# Shaping an antibody interface against a DUF6883 domain

How can one binding surface satisfy charged groups and nonpolar patches that lie side by side? Our target, a DUF6883 domain-containing protein from Nitrospira, poses this problem. Its helices present lysine and arginine, its strands mix aliphatic and aromatic side chains with both charges, and its loops expose glutamines and a phenylalanine.

Target sequence: MKLSAETVISEDKLVRYLLVPQLRGDKSSFLRRSGYELSNAAHLLRDMRDQILPLDAIPLERNQFGQYYEIRGALKGPNGTILSVRTIWMTEHLSGTTKFITLIPDNGR

Starting antibody Fv: VH: EVQLQESGPGLVKPGGSLSLSCAASGFTFSSHGMSWVRQTPERGLEWVAYINAKGSTKYAPSTVKGRFTVSRDNAKNTLYLQMNSLTSEDTAVYYCAAFLYDDSPGYAYWGQGTLVTVSS VL: DIQMTQSPASLSASVGDRVTITCRASENIYDQLAWYQQKPGKSPKLLVYNAANLLEGVPSRFSGSGSGTDFSLTISSLQPEDFATYYCQHTLVAPWTFGSGTKLEIK

Predicted complex (target, then binder):
């Protein structure tokens, strides 16, 4: 199934989380391989919305607050490098709003 | 410089009601998700209620069961909790807490806590 | 609901020791986990978010690790001010549940 085009992708998650270097579990070095960095966070937001969000979403677990989804896909960055990613999303039952939760490298295993 | 200050302590009889408030300063209150979190020695830390920057709310289903209402006034930088039909199980220290951003990734700012006592 | 199991419940250690405390989620929470420190009579303080991100101002002797269901907080060289109770919390989706805590005491 496909998630709503009105899905929320928080810029705070990009600039405070995905693109921030860390000692462990660092997502920023993975994303930098395709040219994403703090200075072009808006580009990452657009690319996630244009390249990942339209792909098929696979339902995961559900709880009283909402339904989770996984989208696996290829993310082509500003320098042309393509990253394989898993992205996690959630649709809230009461509001019907879908939002981005996290991005993980997809090593295919 | 960030401060969250809960209203003072409250003593209420079972079945009664109490309103808590939390005044915020030193950060952009209107851009953060806010929660009430309570603590007892026996049950530890327990999330009670949440309200996002736009006013959408969530409640702990096993704890509050329609008795509590969270609200915010972004113009006054204030978070509120209305508690009704209180029982002794609601006795706890109540904290006002702010997520680092709207609804994740953890509570970056905490108030000092306020004791709510429900006893006859 | 996702349940968080901390161990050990208490731990005695000396200044200078390396300590590790653990937290297990009942289901996959990816990297959506926070660690808090709380001293008696004080509110909790966030140390780590998203499993491994140190909050600005937290000493570098603290580090978090893990993903999926198994997580740990390590203090590489224990200082006198580190004696406190430590809590984990998943931050994936409501309800956001906490572990029962690990009390770290001076030996």

The prefixes H: and L: mark the antibody's heavy and light chains, and unprefixed residues belong to the target. Numbering is sequential along each chain. All structures and outcomes here come from computation, so they are plausible predictions that no experiment has checked. Each mutant is built on, and compared with, the best design so far.

## Around Phe65 and Tyr68

The replacement H:K58E is predicted to be deleterious. In CDR-H2, H:Lys58 packs against Phe65 and forms a salt bridge with Glu92, although it also lies near the like charge of Lys99. Glutamate might suit Lys99, but it would face Glu92 with a negative charge, which probably costs more. The mutant has no reliably modelled pose.

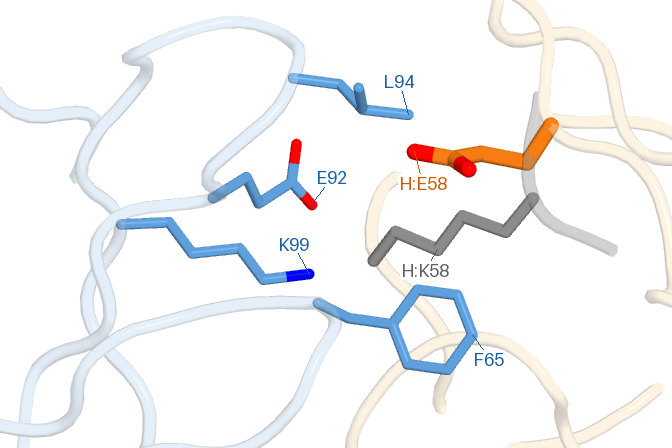
H:K58E near Phe65, Glu92 and Lys99, with the old side chain gray, the new one orange and target residues blue. In every panel, a dashed line is a polar contact in that particular model; the text goes by what most predictions agree on, which may be fewer bonds.

Combining L:Y30E with L:L92M is strongly deleterious in the prediction. L:Tyr30 of CDR-L1 rests on Ile88 and Ile104, and L:Leu92 of CDR-L3 on Tyr68. A carboxylate is a poor partner for isoleucines, but the mutant's placement is uncertain and the two replacements cannot be separated.

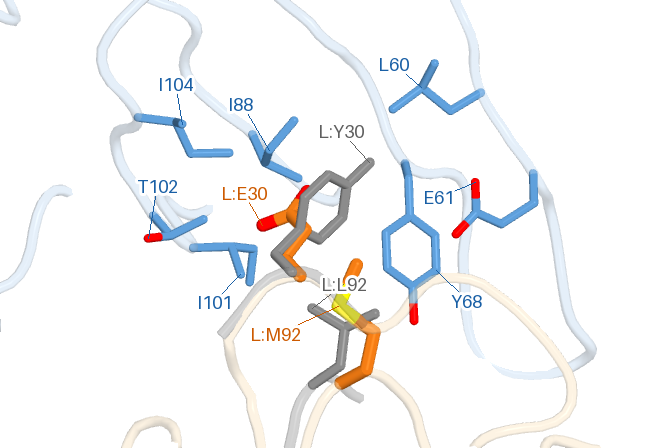
L:Y30E and L:L92M, overlaid on the earlier pose, near Tyr68, Ile88 and Ile104.

With L:L92F alone, the mutant is superior by the score. Phenylalanine keeps leucine's packing on Tyr68, and its backbone now donates or accepts a hydrogen bond with that residue. This may outweigh the contacts lost nearby, between L:Val93 and Met90 and between L:Pro95 and Phe65. L:Phe92 is carried forward.

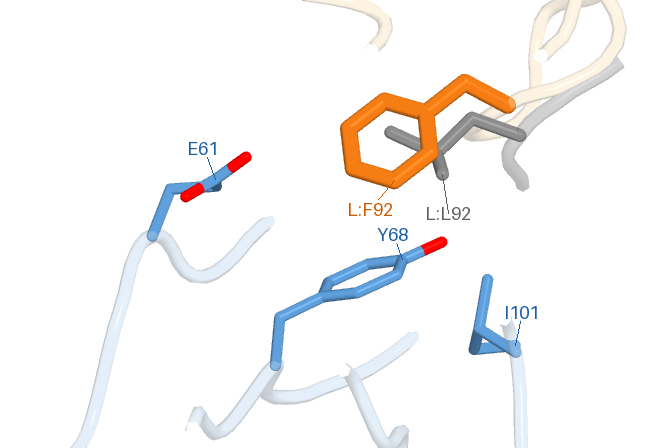
L:L92F beside Glu61, Tyr68 and Ile101.

## The Gln22 loop and the basic residues

The pair L:Y30R and L:N53Y is far inferior by the score. Arginine puts a charge where L:Tyr30 meets the isoleucines. In CDR-L2, a bulky ring replaces L:Asn53, which packs against and hydrogen-bonds to Gln22. Either could be disruptive, and no trustworthy pose emerges to distinguish them.

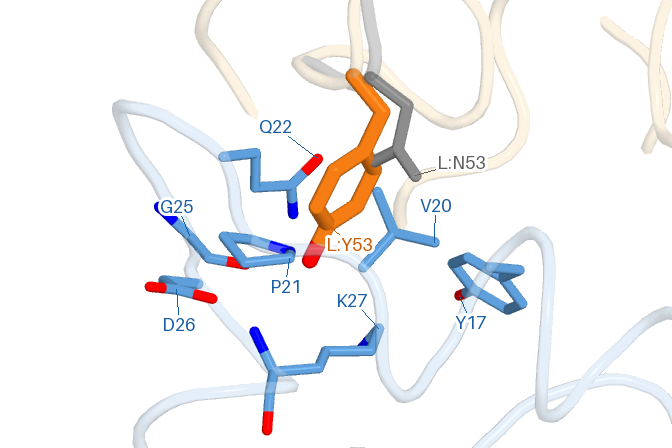
L:N53Y, overlaid on the earlier pose, near Tyr17, Val20 and Gln22.

H:D103E is predicted to be strongly deleterious. In the best design so far, H:Asp103 of CDR-H3 packs on Lys13 and forms salt bridges with Lys13 and Lys99. Glutamate keeps the charge but adds a methylene, and the model can no longer place the antibody with confidence. The carboxylate's position therefore seems to matter as well as its charge.

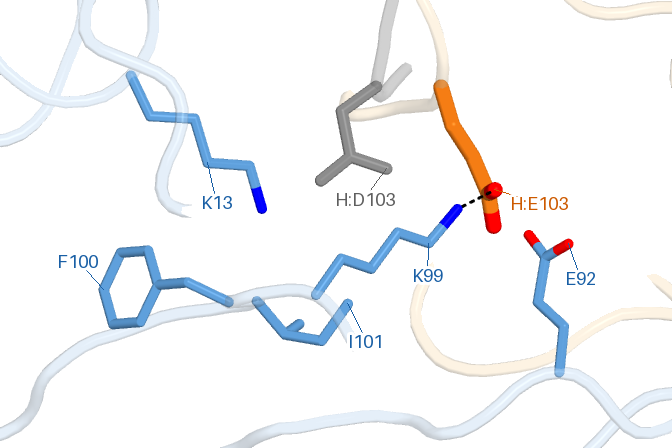
H:D103E near Lys13, Glu92 and Lys99.

Made again, now alongside L:Phe92, H:K58E scores as far inferior. The lysine it removes still touches Phe65 and pairs with Glu92, and again the mutant has no dependable pose. Repulsion from Glu92 remains a reasonable explanation.

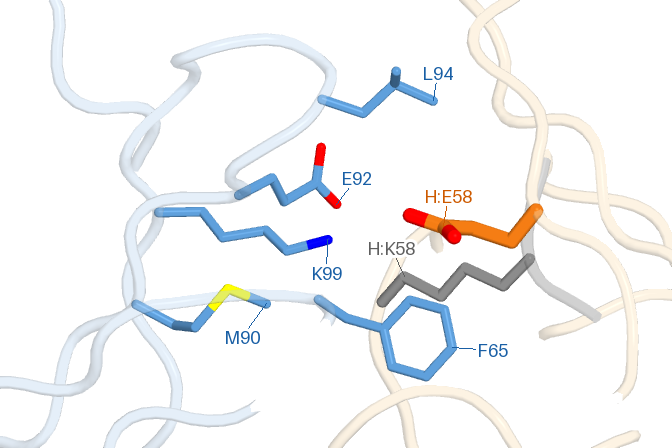
H:K58E among Phe65, Met90, Glu92 and Lys99.

Together, H:S56H and H:L100F are predicted to be highly deleterious. H:Ser56 only grazes Glu92, while H:Leu100 packs against Arg16. Both replacements introduce rings that may be hard to accommodate, but with the pose unresolved we cannot identify a clash or blame either one.

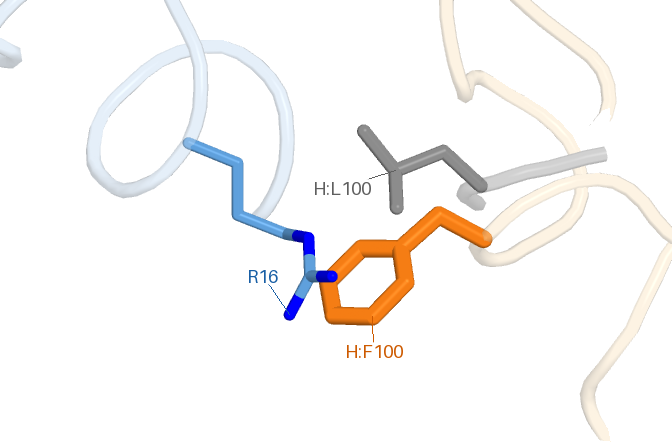
H:L100F, overlaid on the earlier pose, beside Arg16.

The mutant carrying H:L100T and L:N53T is also much inferior by the score. Threonine is shorter and more polar than the leucine against Arg16, and it lacks the amide with which L:Asn53 meets Gln22. Either contact could suffer, though the modelled complex is too uncertain to show which.

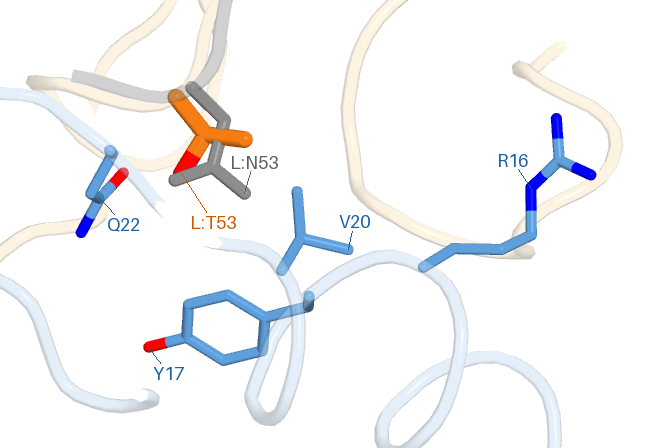
L:N53T, overlaid on the earlier pose, near Arg16, Tyr17, Val20 and Gln22.

## CDR-L2 and CDR-L3

Pairing L:N53L with L:V93T is predicted to be strongly beneficial. L:Leu53 gives up the hydrogen bond to Gln22 but packs across Tyr17, Val20 and Gln22, a surface with room for a nonpolar partner. L:Thr93 keeps valine's branched shape and its packing on Tyr68, while adding hydrogen bonds to Asn63 and Tyr68.

Elsewhere, H:Pro61 gains contact with Gln64 and L:Tyr30 with Thr102, while the backbone of L:Ala94 loses its hydrogen bond to Asn63. Both replacements make chemical sense, but neither is tested alone, so the credit belongs to the pair. Both are kept.

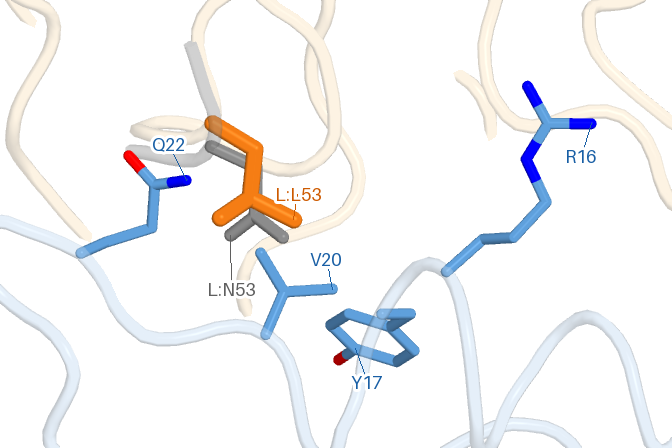
L:N53L near Arg16, Tyr17, Val20 and Gln22.

Next, L:F92M gives a mutant that is superior by the score. At this stage L:Phe92 touches Tyr68 and Ile101, whereas methionine touches only Tyr68. L:Gln32 now packs on Ile101, and L:Thr93 gains a backbone hydrogen bond to Tyr68 and packing on Met90, while losing its bond to Asn63. A flexible side chain may let these neighbours settle more favorably.

L:Met92 joins the best design so far. Its success suggests that L:Y30E was the liability in the earlier pairing with methionine, although the backgrounds differ.

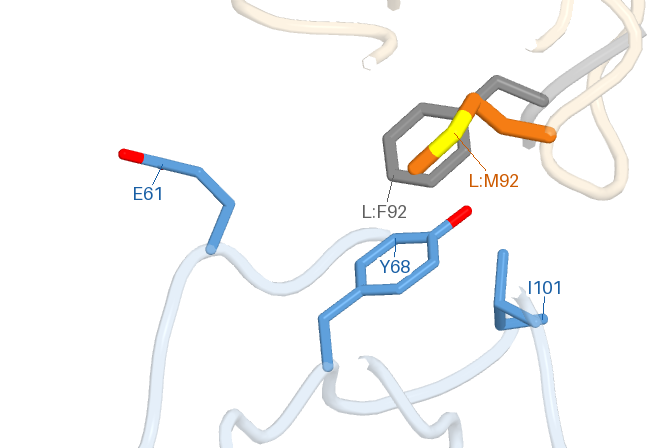
L:F92M beside Glu61, Tyr68 and Ile101.

## The heavy-chain loops and CDR-L1

H:Y59G is predicted to be markedly deleterious. H:Tyr59 makes only glancing contact with Phe65, and glycine only brushes the target's Leu94. Yet the pose shifts, and the adjacent H:Lys58 loses Phe65 and its salt bridge to Glu92, also moving away from Lys99. The tyrosine probably supports the shape of CDR-H2, which glycine would loosen.

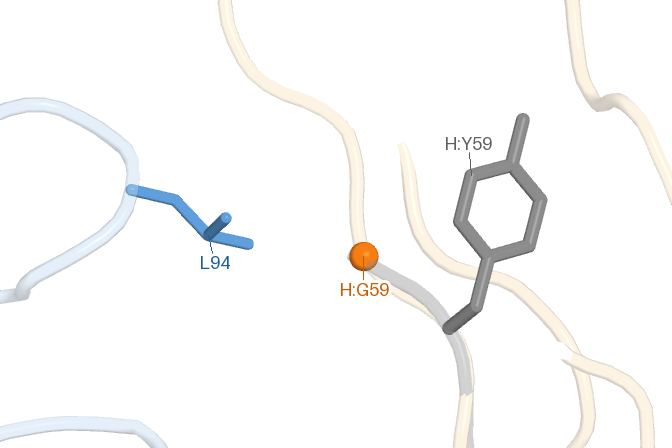
H:Y59G near Leu94, with the old binder overlaid on the new pose.

For H:K58I, the result is inferior by the score. Isoleucine avoids the like charge of Lys99, but keeps neither the Glu92 salt bridge nor the Phe65 packing, and merely skims Leu94. L:Thr93 also loses its hydrogen bonds to Tyr68. Taken with the glutamate mutants, this suggests that lysine supplies a useful combination of reach and positive charge.

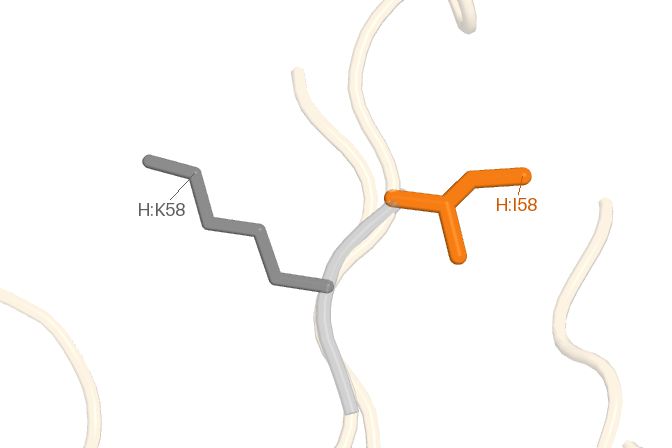
H:K58I, with the old binder overlaid on the new pose and no target residue close enough to draw.

The combination of H:Y101K and L:D31T is predicted to be deleterious. H:Tyr101 lies against Asp12, Lys13 and Arg16, whereas lysine finds no stable contact on this largely basic patch. L:Thr31 still packs on Tyr17, but lacks aspartate's hydrogen bond to it and its salt bridge to Lys27. The antibody adopts a different pose, and either replacement could be responsible.

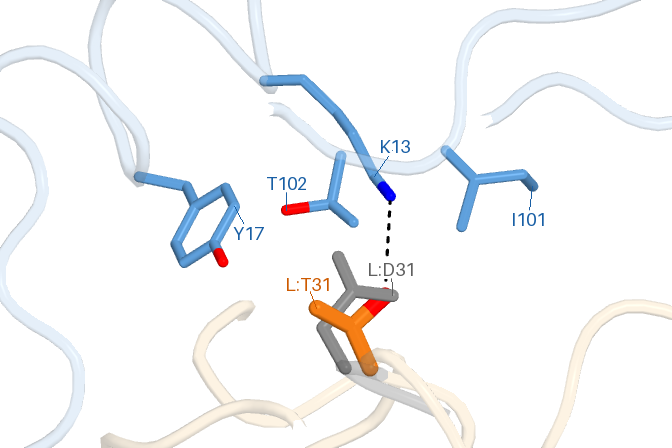
L:D31T near Lys13, Tyr17, Ile101 and Thr102, with the old binder overlaid on the new pose.

By the score, H:L100V is far inferior. In this background, leucine and valine alike have only marginal contact with Arg16, so direct contacts do not explain the result. Hydrogen bonds disappear elsewhere, from L:Gln32 to Tyr17 and from L:Thr93 to Tyr68. Leucine may help organize the antibody's loops, a role that could also account for the earlier mutants with phenylalanine and threonine here.

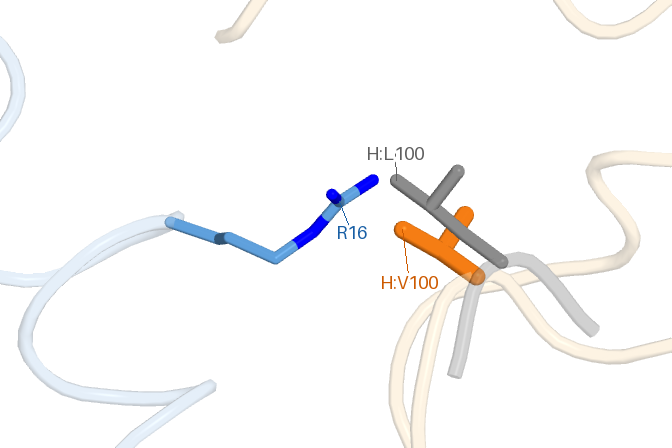
H:L100V beside Arg16.

H:S104T with L:D31E is predicted to be strongly deleterious. H:Ser104 is at the fringe of Lys13, and threonine only brushes Lys13 and Lys99. L:Glu31 retains the Tyr17 hydrogen bond and Lys27 salt bridge but loses the packing on Tyr17. Although L:Asp1 gains a hydrogen bond to Gln64, H:Lys58 leaves Phe65 and L:Thr93 loses its hydrogen bonds to Tyr68. The added bulk at either position may unsettle the wider interface.

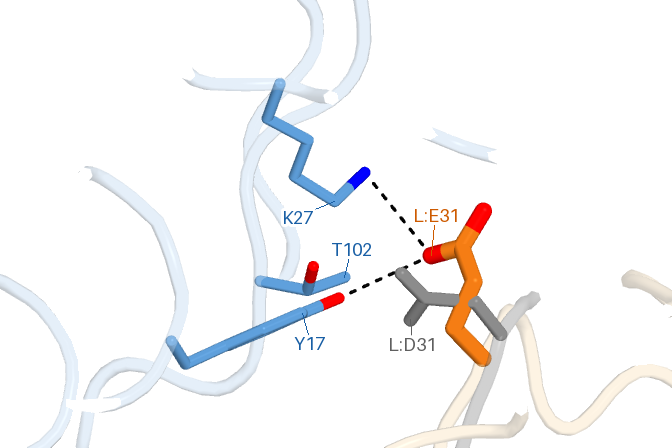
L:D31E near Tyr17, Lys27 and Thr102.

## The interface as a whole

The best design overall differs from the start by L:N53L, L:L92M and L:V93T. It is far superior by the score, and its interface is modelled with confidence.

Final sequence: VH: EVQLQESGPGLVKPGGSLSLSCAASGFTFSSHGMSWVRQTPERGLEWVAYINAKGSTKYAPSTVKGRFTVSRDNAKNTLYLQMNSLTSEDTAVYYCAAFLYDDSPGYAYWGQGTLVTVSS VL: DIQMTQSPASLSASVGDRVTITCRASENIYDQLAWYQQKPGKSPKLLVYNAALLLEGVPSRFSGSGSGTDFSLTISSLQPEDFATYYCQHTMTAPWTFGSGTKLEIK

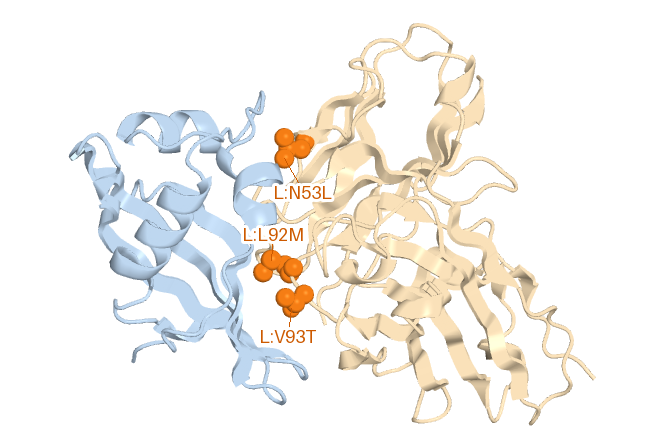
The final complex, with the target pale blue, the binder pale orange and side chains that differ from the start as orange spheres.

Around Tyr68 and Met90, the predictions favor a flexible nonpolar side chain, L:Met92, next to a small one that can both pack and hydrogen-bond, L:Thr93. Against Tyr17, Val20 and Gln22 they favor L:Leu53, though its benefit is seen only together with L:Thr93. Tyrosines at L:30 and H:101 cover the Ile88–Ile104 patch and the Asp12–Arg16 stretch. Mutants with charges at either position fare worse, always in company with another replacement.

The predictions also favor charged partners of the right length: H:Lys58 for Glu92 and Phe65, H:Asp103 for Lys99 and, on less direct evidence, L:Asp31 for Lys27 and Tyr17. They argue against reversing or removing the charge at H:58, lengthening these aspartates, or treating H:Tyr59 and H:Leu100 as dispensable because they touch the target so little.